User: What surface does this minibinder cover on its target, the putative pre-16S rRNA nuclease from the Parcubacteria group?

Target sequence: MKILAIDYGEKQIGLAVSNARETIALPFGILENDDELLNNLEDIISKEEIEKIVIGIPSYNQKTKIYKDIQTFTARLANTFSIPVMPQDELLTTEAARRVTDKKQKNRHDLAAFHILESYLFGAC

Starting binder: SREEEERRAFEEAFNRFEELLKGMDLTKEQQRRILNFMRSLGPRLALLVEEEILFIIRIFKAQ

Modelled complex:
Amino acid sequence: MKILAIDYGEKQIGLAVSNARETIALPFGILENDDELLNNLEDIISKEEIEKIVIGIPSYNQKTKIYKDIQTFTARLANTFSIPVMPQDELLTTEAARRVTDKKQKNRHDLAAFHILESYLFGAC
Amino acid sequence: SREEEERRAFEEAFNRFEELLKGMDLTKEQQRRILNFMRSLGPRLALLVEEEILFIIRIFKAQ
């Protein structure tokens, strides 16, 4: 199944994709979180033939604005697209992403999405 | 030993896929990024077939 993983941020959305055999995950890109987001996601879902969306959810603190925004965004995805939208708990994947040496760049949402997808495919790595 | 077999399998796969990359229309930067990703896979690289390598190449070219 071709899977799109999403790391939701207030300003930017990170994307990662799998191959159909679910043996490889790759960072795919970063989108701005603006009024064109759902249109841009629709184009990606169509071109990449995505069959499932996995979205990272930080369940460790459900009272945060970001957690509530992710819940709202997940509902928007499910209402907009005809493919399954699956939550993935980010607690362990967030810590794994922080181990990457990144003195050069910050807010690597595509790498966070990649770690979300690897966790979904291969377990809590 | 199993560890020696895994190391040899990795090196054989890496060399095979590196040769495949030379026949492709890739910039030097694209090739560098793909090779680095392949190294990061470790022993998993030996389990991949051409389909997965072509997928990796396509995604890196699209970036």

Model: It covers a largely hydrophobic patch formed by the target's strand residues V17, L26 and F28 and loop residue I24. Around it lie the target's polar loop residues N19, R21 and T23 and helix residues E48, F114, E118 and F122. Every structure and outcome here is computed, and none comes from an assay.

User: What happens with F37W, R44K and E51Q in the binder?

Model: Binder F37 rests on target L26 and F114, and E51 grazes target R21. Binder R44 hydrogen-bonds to the target's T23 backbone, forms a salt bridge with E118 and lies against F122. Predicted affinity is lower, so the start remains the running best. W37 adds target P27 and Q51 still grazes R21, but K44 has no steady partner and binder L41 leaves target I24. Lysine may be unable to replace arginine's broad guanidinium group, though no mutation is isolated.

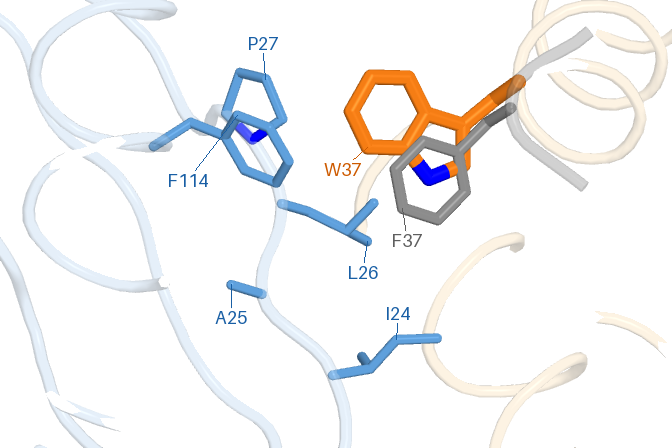
F37W, with the old side chain gray, the new one orange, and target I24, L26, P27 and F114 blue. These views use one predicted model apiece and draw its polar contacts as dashes; the text goes by what most predictions agree on, which may be fewer bonds.

User: What about R44W, R58H and I59L?

Model: Besides R44's link to target E118, these alter R58's salt bridge to target E48 and I59's seat on target V17, L26 and F28. Predicted affinity is far lower, and the candidate is dropped. It has no reliable placement, so the removal of both salt bridges is only a plausible cause.

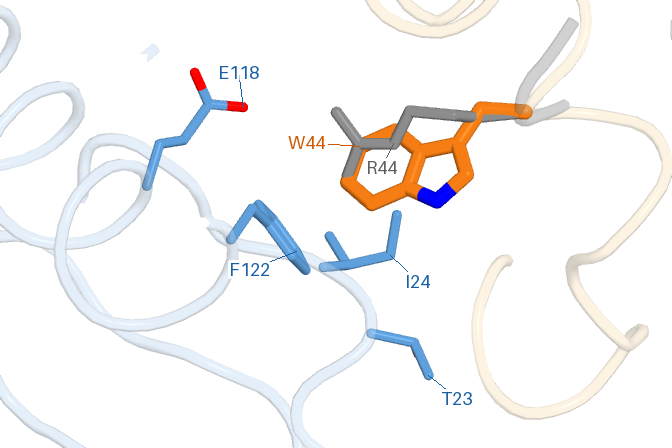
R44W laid onto the earlier pose, with target T23, E118 and F122.

User: How do V49I, E50D and E52D fare?

Model: Binder V49 and E50 have no lasting contacts, while E52, on helix 3, pairs with target R21, hydrogen-bonds to T23 and touches I24. Predicted affinity is higher, and all three carry forward. I49 now leans on target R21. D52 keeps the salt bridge and the T23 bond and adds a hydrogen bond to target N19, although binder R44 loses its backbone bond. The shorter acid may fit this polar loop better, but the gain belongs to the set.

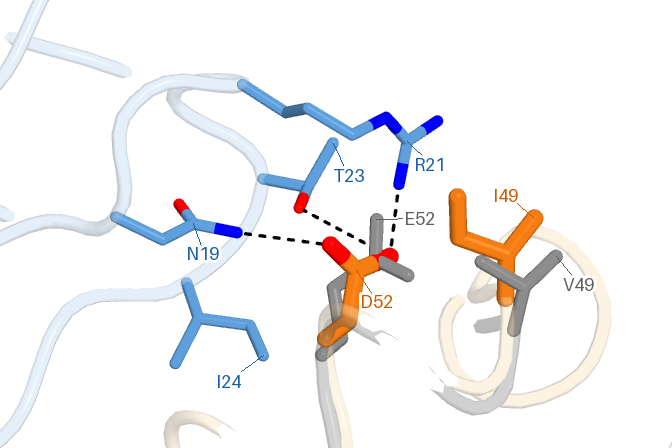
E52D and V49I beside target N19, R21, T23 and I24.

User: And D52Y, I56F and Q63R?

Model: Binder D52 holds the target's polar loop, I56 covers target I24 and L26, and Q63 hydrogen-bonds to the backbone of target P27. This candidate has far lower predicted affinity and is set aside. Its pose is uncertain; the two aromatic rings may crowd helix 3 away from the surface.

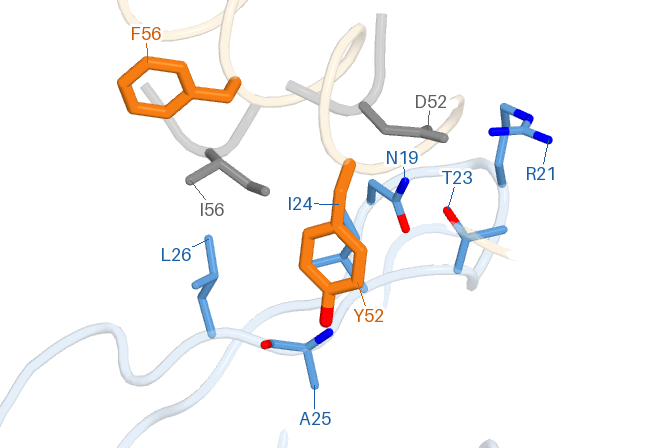
D52Y and I56F laid onto the earlier pose, with target N19, R21, I24 and L26.

User: What does A62L do alone?

Model: Binder A62, near the end of helix 3, makes no steady contact. With leucine, predicted affinity is higher, and the mutation joins the running best. L62 reaches target F28, and binder R44 regains its bond to the target's T23 backbone. The longer nonpolar side chain probably extends the hydrophobic interface to a ring that alanine cannot reach.

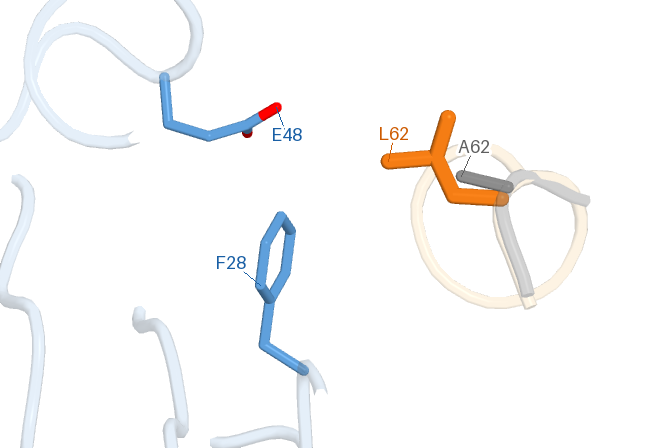
A62L with target F28 and E48.

User: What follows from D52A, F55M and L62S?

Model: Binder D52 bonds to the polar loop, F55 spreads over target V17, S18, N19, I24 and L26, and L62 meets target F28. Affinity is predicted to be far lower, so the running best stands. No dependable pose emerges, perhaps because a charge, a central ring and a hydrophobic contact disappear together.

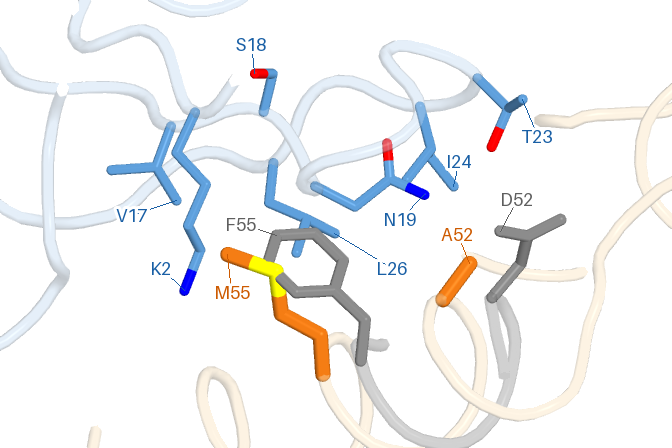
F55M and D52A with target V17, N19, T23, I24 and L26.

User: Suppose the mutations are D52E, F55H and I59Y?

Model: Binder D52 engages the polar loop, while F55 and I59 share target V17 and L26. Predicted affinity is far lower, and nothing is kept. The binder shifts: H55 hydrogen-bonds to the target's P27 backbone, Y59 bonds to target D110, and binder R44 loses its bonds to target T23 and E118. These more polar rings probably suit the hydrophobic patch poorly, and the new hydrogen bonds do not appear to compensate.

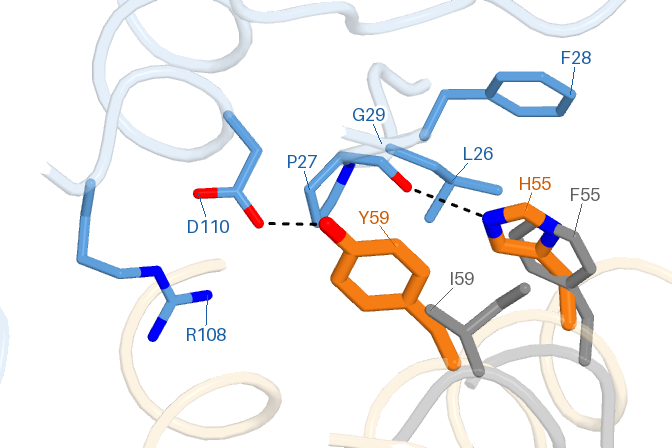
I59Y and F55H, the old binder laid onto the new pose, with target L26, P27, F28 and D110.

User: How about D52T, I59V and F60V?

Model: Binder D52 pairs with target R21, and both I59 and F60 sit against target L26. The result is far lower predicted affinity, leaving the running best unchanged. The candidate cannot be placed with confidence. Threonine lacks the charge, and the smaller valines may leave the target's strands poorly covered.

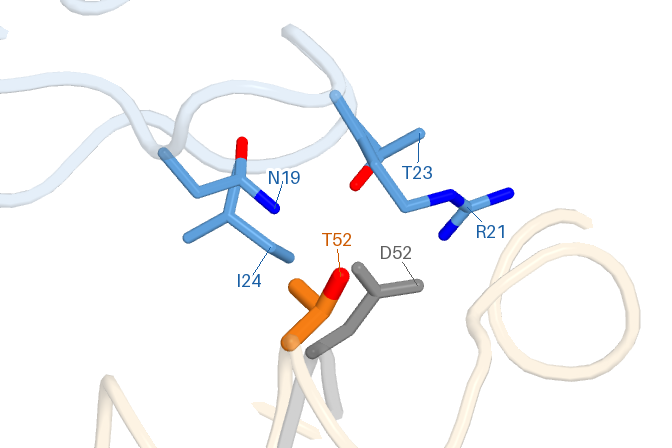
D52T laid onto the earlier pose, with target N19, R21, T23 and I24.

User: What about F37K by itself?

Model: In the running best, F37 on helix 2 touches target I24 and L26. Predicted affinity is about the same, and phenylalanine stays. K37 still contacts L26 and binder L41 picks up I24, while binder R44 loses its salt bridge. Lysine's hydrocarbon stem may stand in for part of the ring.

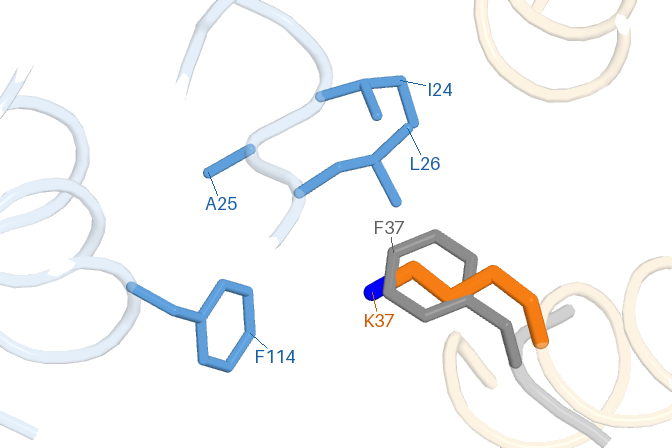
F37K with target I24, L26 and F114.

User: And L41I, F55T and Q63Y?

Model: Binder L41 skims target I24, F55 fills the middle of the patch, and Q63 bonds to the target's P27 backbone. With far lower predicted affinity, this candidate is dropped. I41 still skims I24 and Y63 bonds to the target's F28 backbone, but T55 only brushes target N19 and L26. Binder D52 also loses its bond to target T23, and I59 leaves target V17. Losing the broad ring is a likely cause, though it is not isolated.

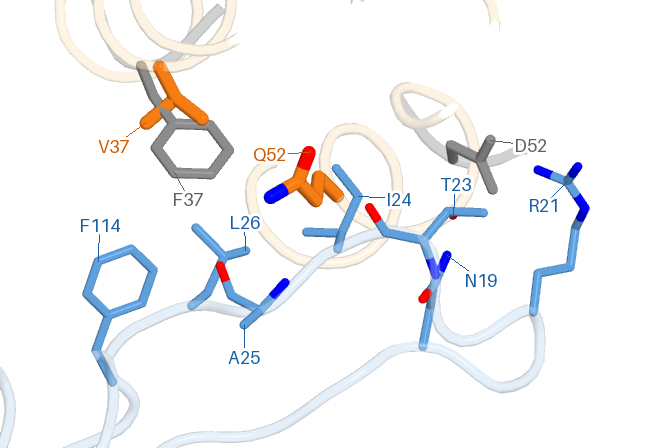
F55T with target V17, S18, N19, I24 and L26.

User: What do D52Y, F60W and Q63W give?

Model: The old binder residues contact the target's polar loop, L26 and P27 backbone, respectively. Predicted affinity comes out far lower, and none carries forward. There is no trustworthy pose to read, but added bulk and the missing acid could both contribute.

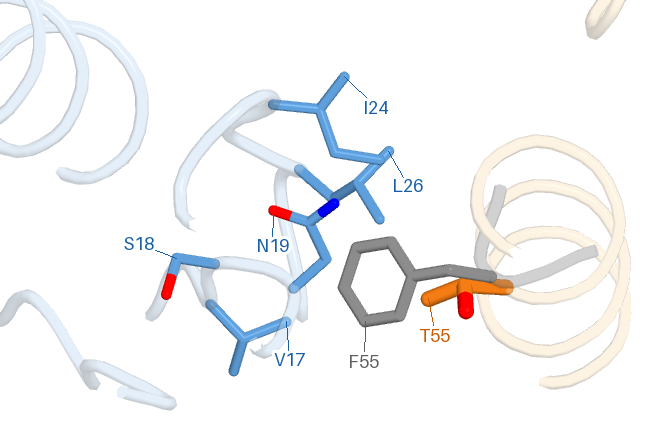
I should name the view by its mutation alone here: F55T with target V17, S18, N19, I24 and L26.



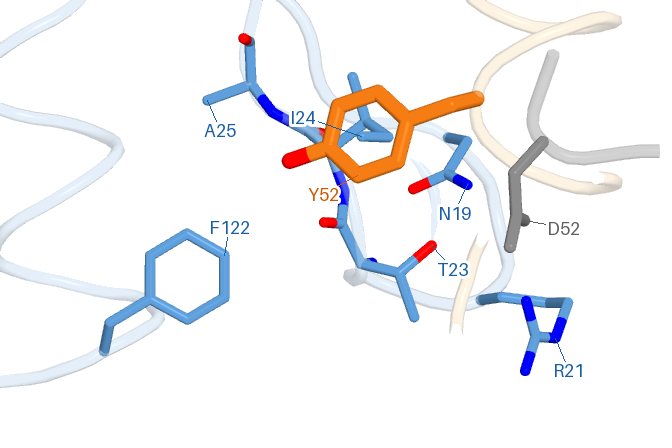
D52Y laid onto the earlier pose, with target N19, R21, T23 and F122.

User: What is the effect of L48R?

Model: Binder L48, in the loop before helix 3, rests on target I24. This single mutation makes predicted affinity far lower, so leucine stays. R48 only grazes target T23, and binder R44 loses its hold on target T23, E118 and F122, although binder E51 gains a salt bridge to target R21. Leucine probably both covers I24 and helps position the loop bearing R44.

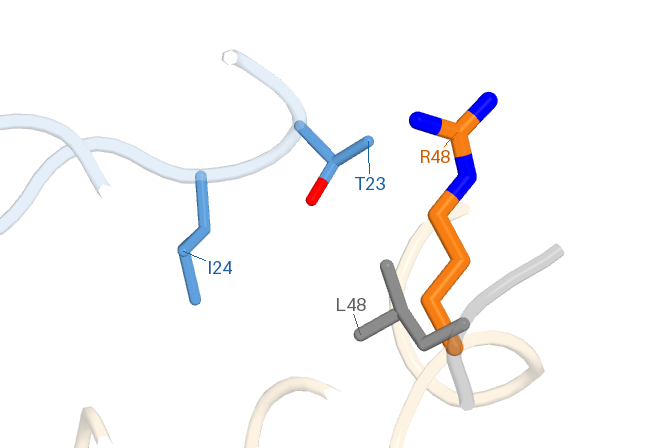
L48R with target T23 and I24.

User: And R44A?

Model: Binder R44 links the target's T23 backbone, E118 and F122. Without it, predicted affinity is lower, and the running best holds. A44 makes no steady contact, binder F55 slips off target V17, and binder D52 gains target I24. This isolates a contribution from arginine, plausibly through its reach and charge.

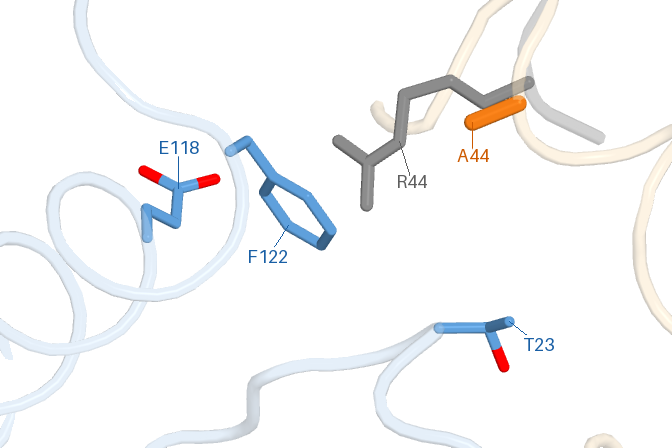
R44A with target T23, E118 and F122.

User: What if F37K comes with I49T and I56M?

Model: Binder F37 and I56 both touch target I24 and L26, and I49 leans on target R21. Predicted affinity is far lower, and the set is discarded. T49 keeps R21, but K37 and M56 retain only L26. Since F37K alone changes little, the other mutations or the combination seem responsible, perhaps by leaving target I24 less covered.

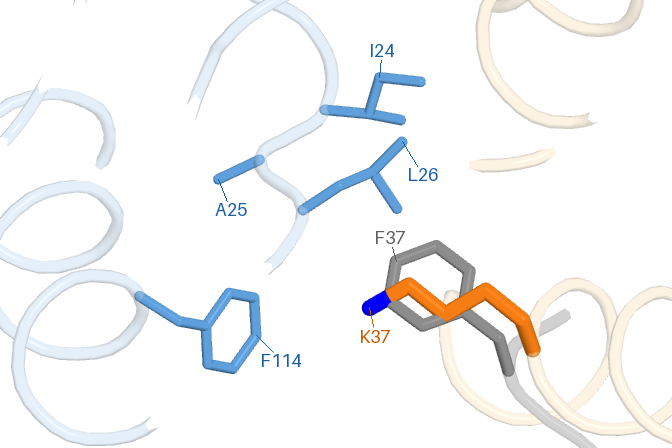
F37K beside target I24, A25, L26 and F114.

User: How do N36A, A46P and L47K compare?

Model: Binder N36 and A46 have no steady target partner, and L47 only brushes target R21. Predicted affinity is higher, making this the running best. A36 and P46 likewise lack steady partners and K47 still brushes R21, so the contacts do not explain the gain. Proline might stiffen the binder's loop, but that is conjecture.

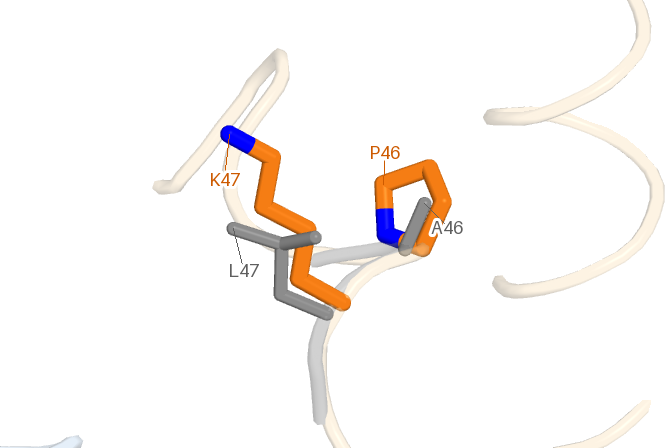
L47K and A46P, with no target residue near enough to draw.

User: What about E18K, I49V and D52E?

Model: Binder E18, on helix 1, has no lasting contact, while I49 and D52 meet target R21, and D52 also bonds to target N19 and T23. The candidate's predicted affinity is lower, so it is not kept. V49 still touches R21, but E52 loses N19 and R21, which binder E51 now contacts. Binder R44 loses target E118 and F122, and binder L48 leaves target I24. This fits a preference for the shorter acid without isolating it.

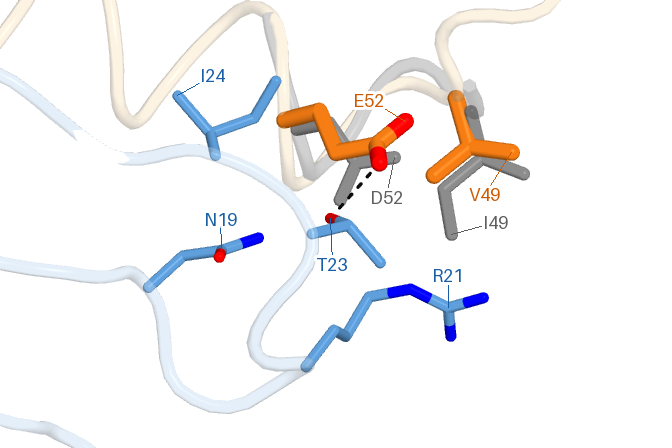
D52E and I49V with target N19, R21, T23 and I24.

User: And F37A, I56G and Q63M?

Model: Binder F37 now covers target I24, L26 and F114, I56 shares I24 and L26, and Q63 bonds to the target's P27 backbone. Far lower affinity is predicted, and the running best remains. A37 loses contact, G56 scarcely reaches L26, and M63 only skims target P27 and F28. Lost hydrophobic coverage probably matters, and glycine may also loosen helix 3.

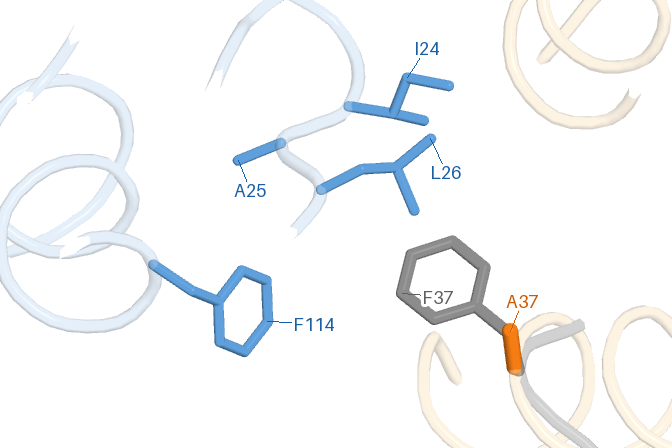
F37A with target I24, L26 and F114.

User: What does D52H do alone?

Model: Binder D52 hydrogen-bonds to target N19 and T23 and pairs with R21. Histidine gives far lower predicted affinity, so aspartate stays. H52 keeps the T23 bond and touches target I24 but loses N19 and R21, while binder R44 lets go of target T23 and F122. A compact negative group appears to suit this loop much better than a mostly neutral ring.

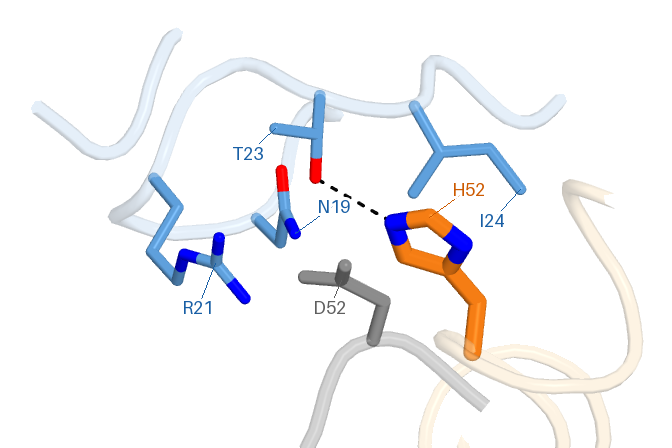
D52H with target N19, R21, T23 and I24.

User: Which design is best overall, and what does this target want from a binder?

Model: The best carries N36A, A46P, L47K, V49I, E50D, E52D and A62L. Its predicted affinity is far higher than the start's, and its interface is modelled with confidence.

Final binder: SREEEERRAFEEAFNRFEELLKGMDLTKEQQRRILAFMRSLGPRLPKLIDEDILFIIRIFKLQ

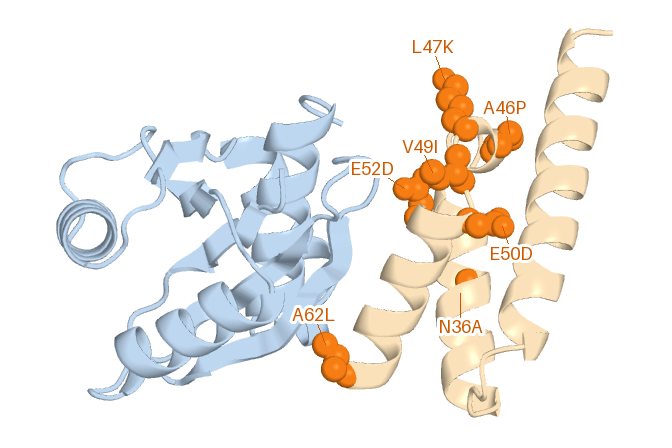
The final complex, with the target pale blue, the binder pale orange and side chains that differ from the start as orange spheres.

The predictions favor a hydrophobic face on binder helix 3, with F55, I56, I59 and F60 over target V17, I24 and L26, extended by L62 to target F28. The first four change only in combinations, so their separate shares are uncertain. At the target's loop, the predictions favor aspartate at binder position 52 for N19, R21 and T23, and leucine at binder position 48 for I24. Arginine at binder position 44 ties that loop to target E118 and F122. Binder R58 and Q63 add polar contacts whose individual worth is unknown, and position 37 tolerates lysine as a lone mutation.

They disfavor histidine at binder position 52, arginine at 48 and alanine at 44, along with combinations that shrink, enlarge or add polarity to the hydrophobic center of helix 3.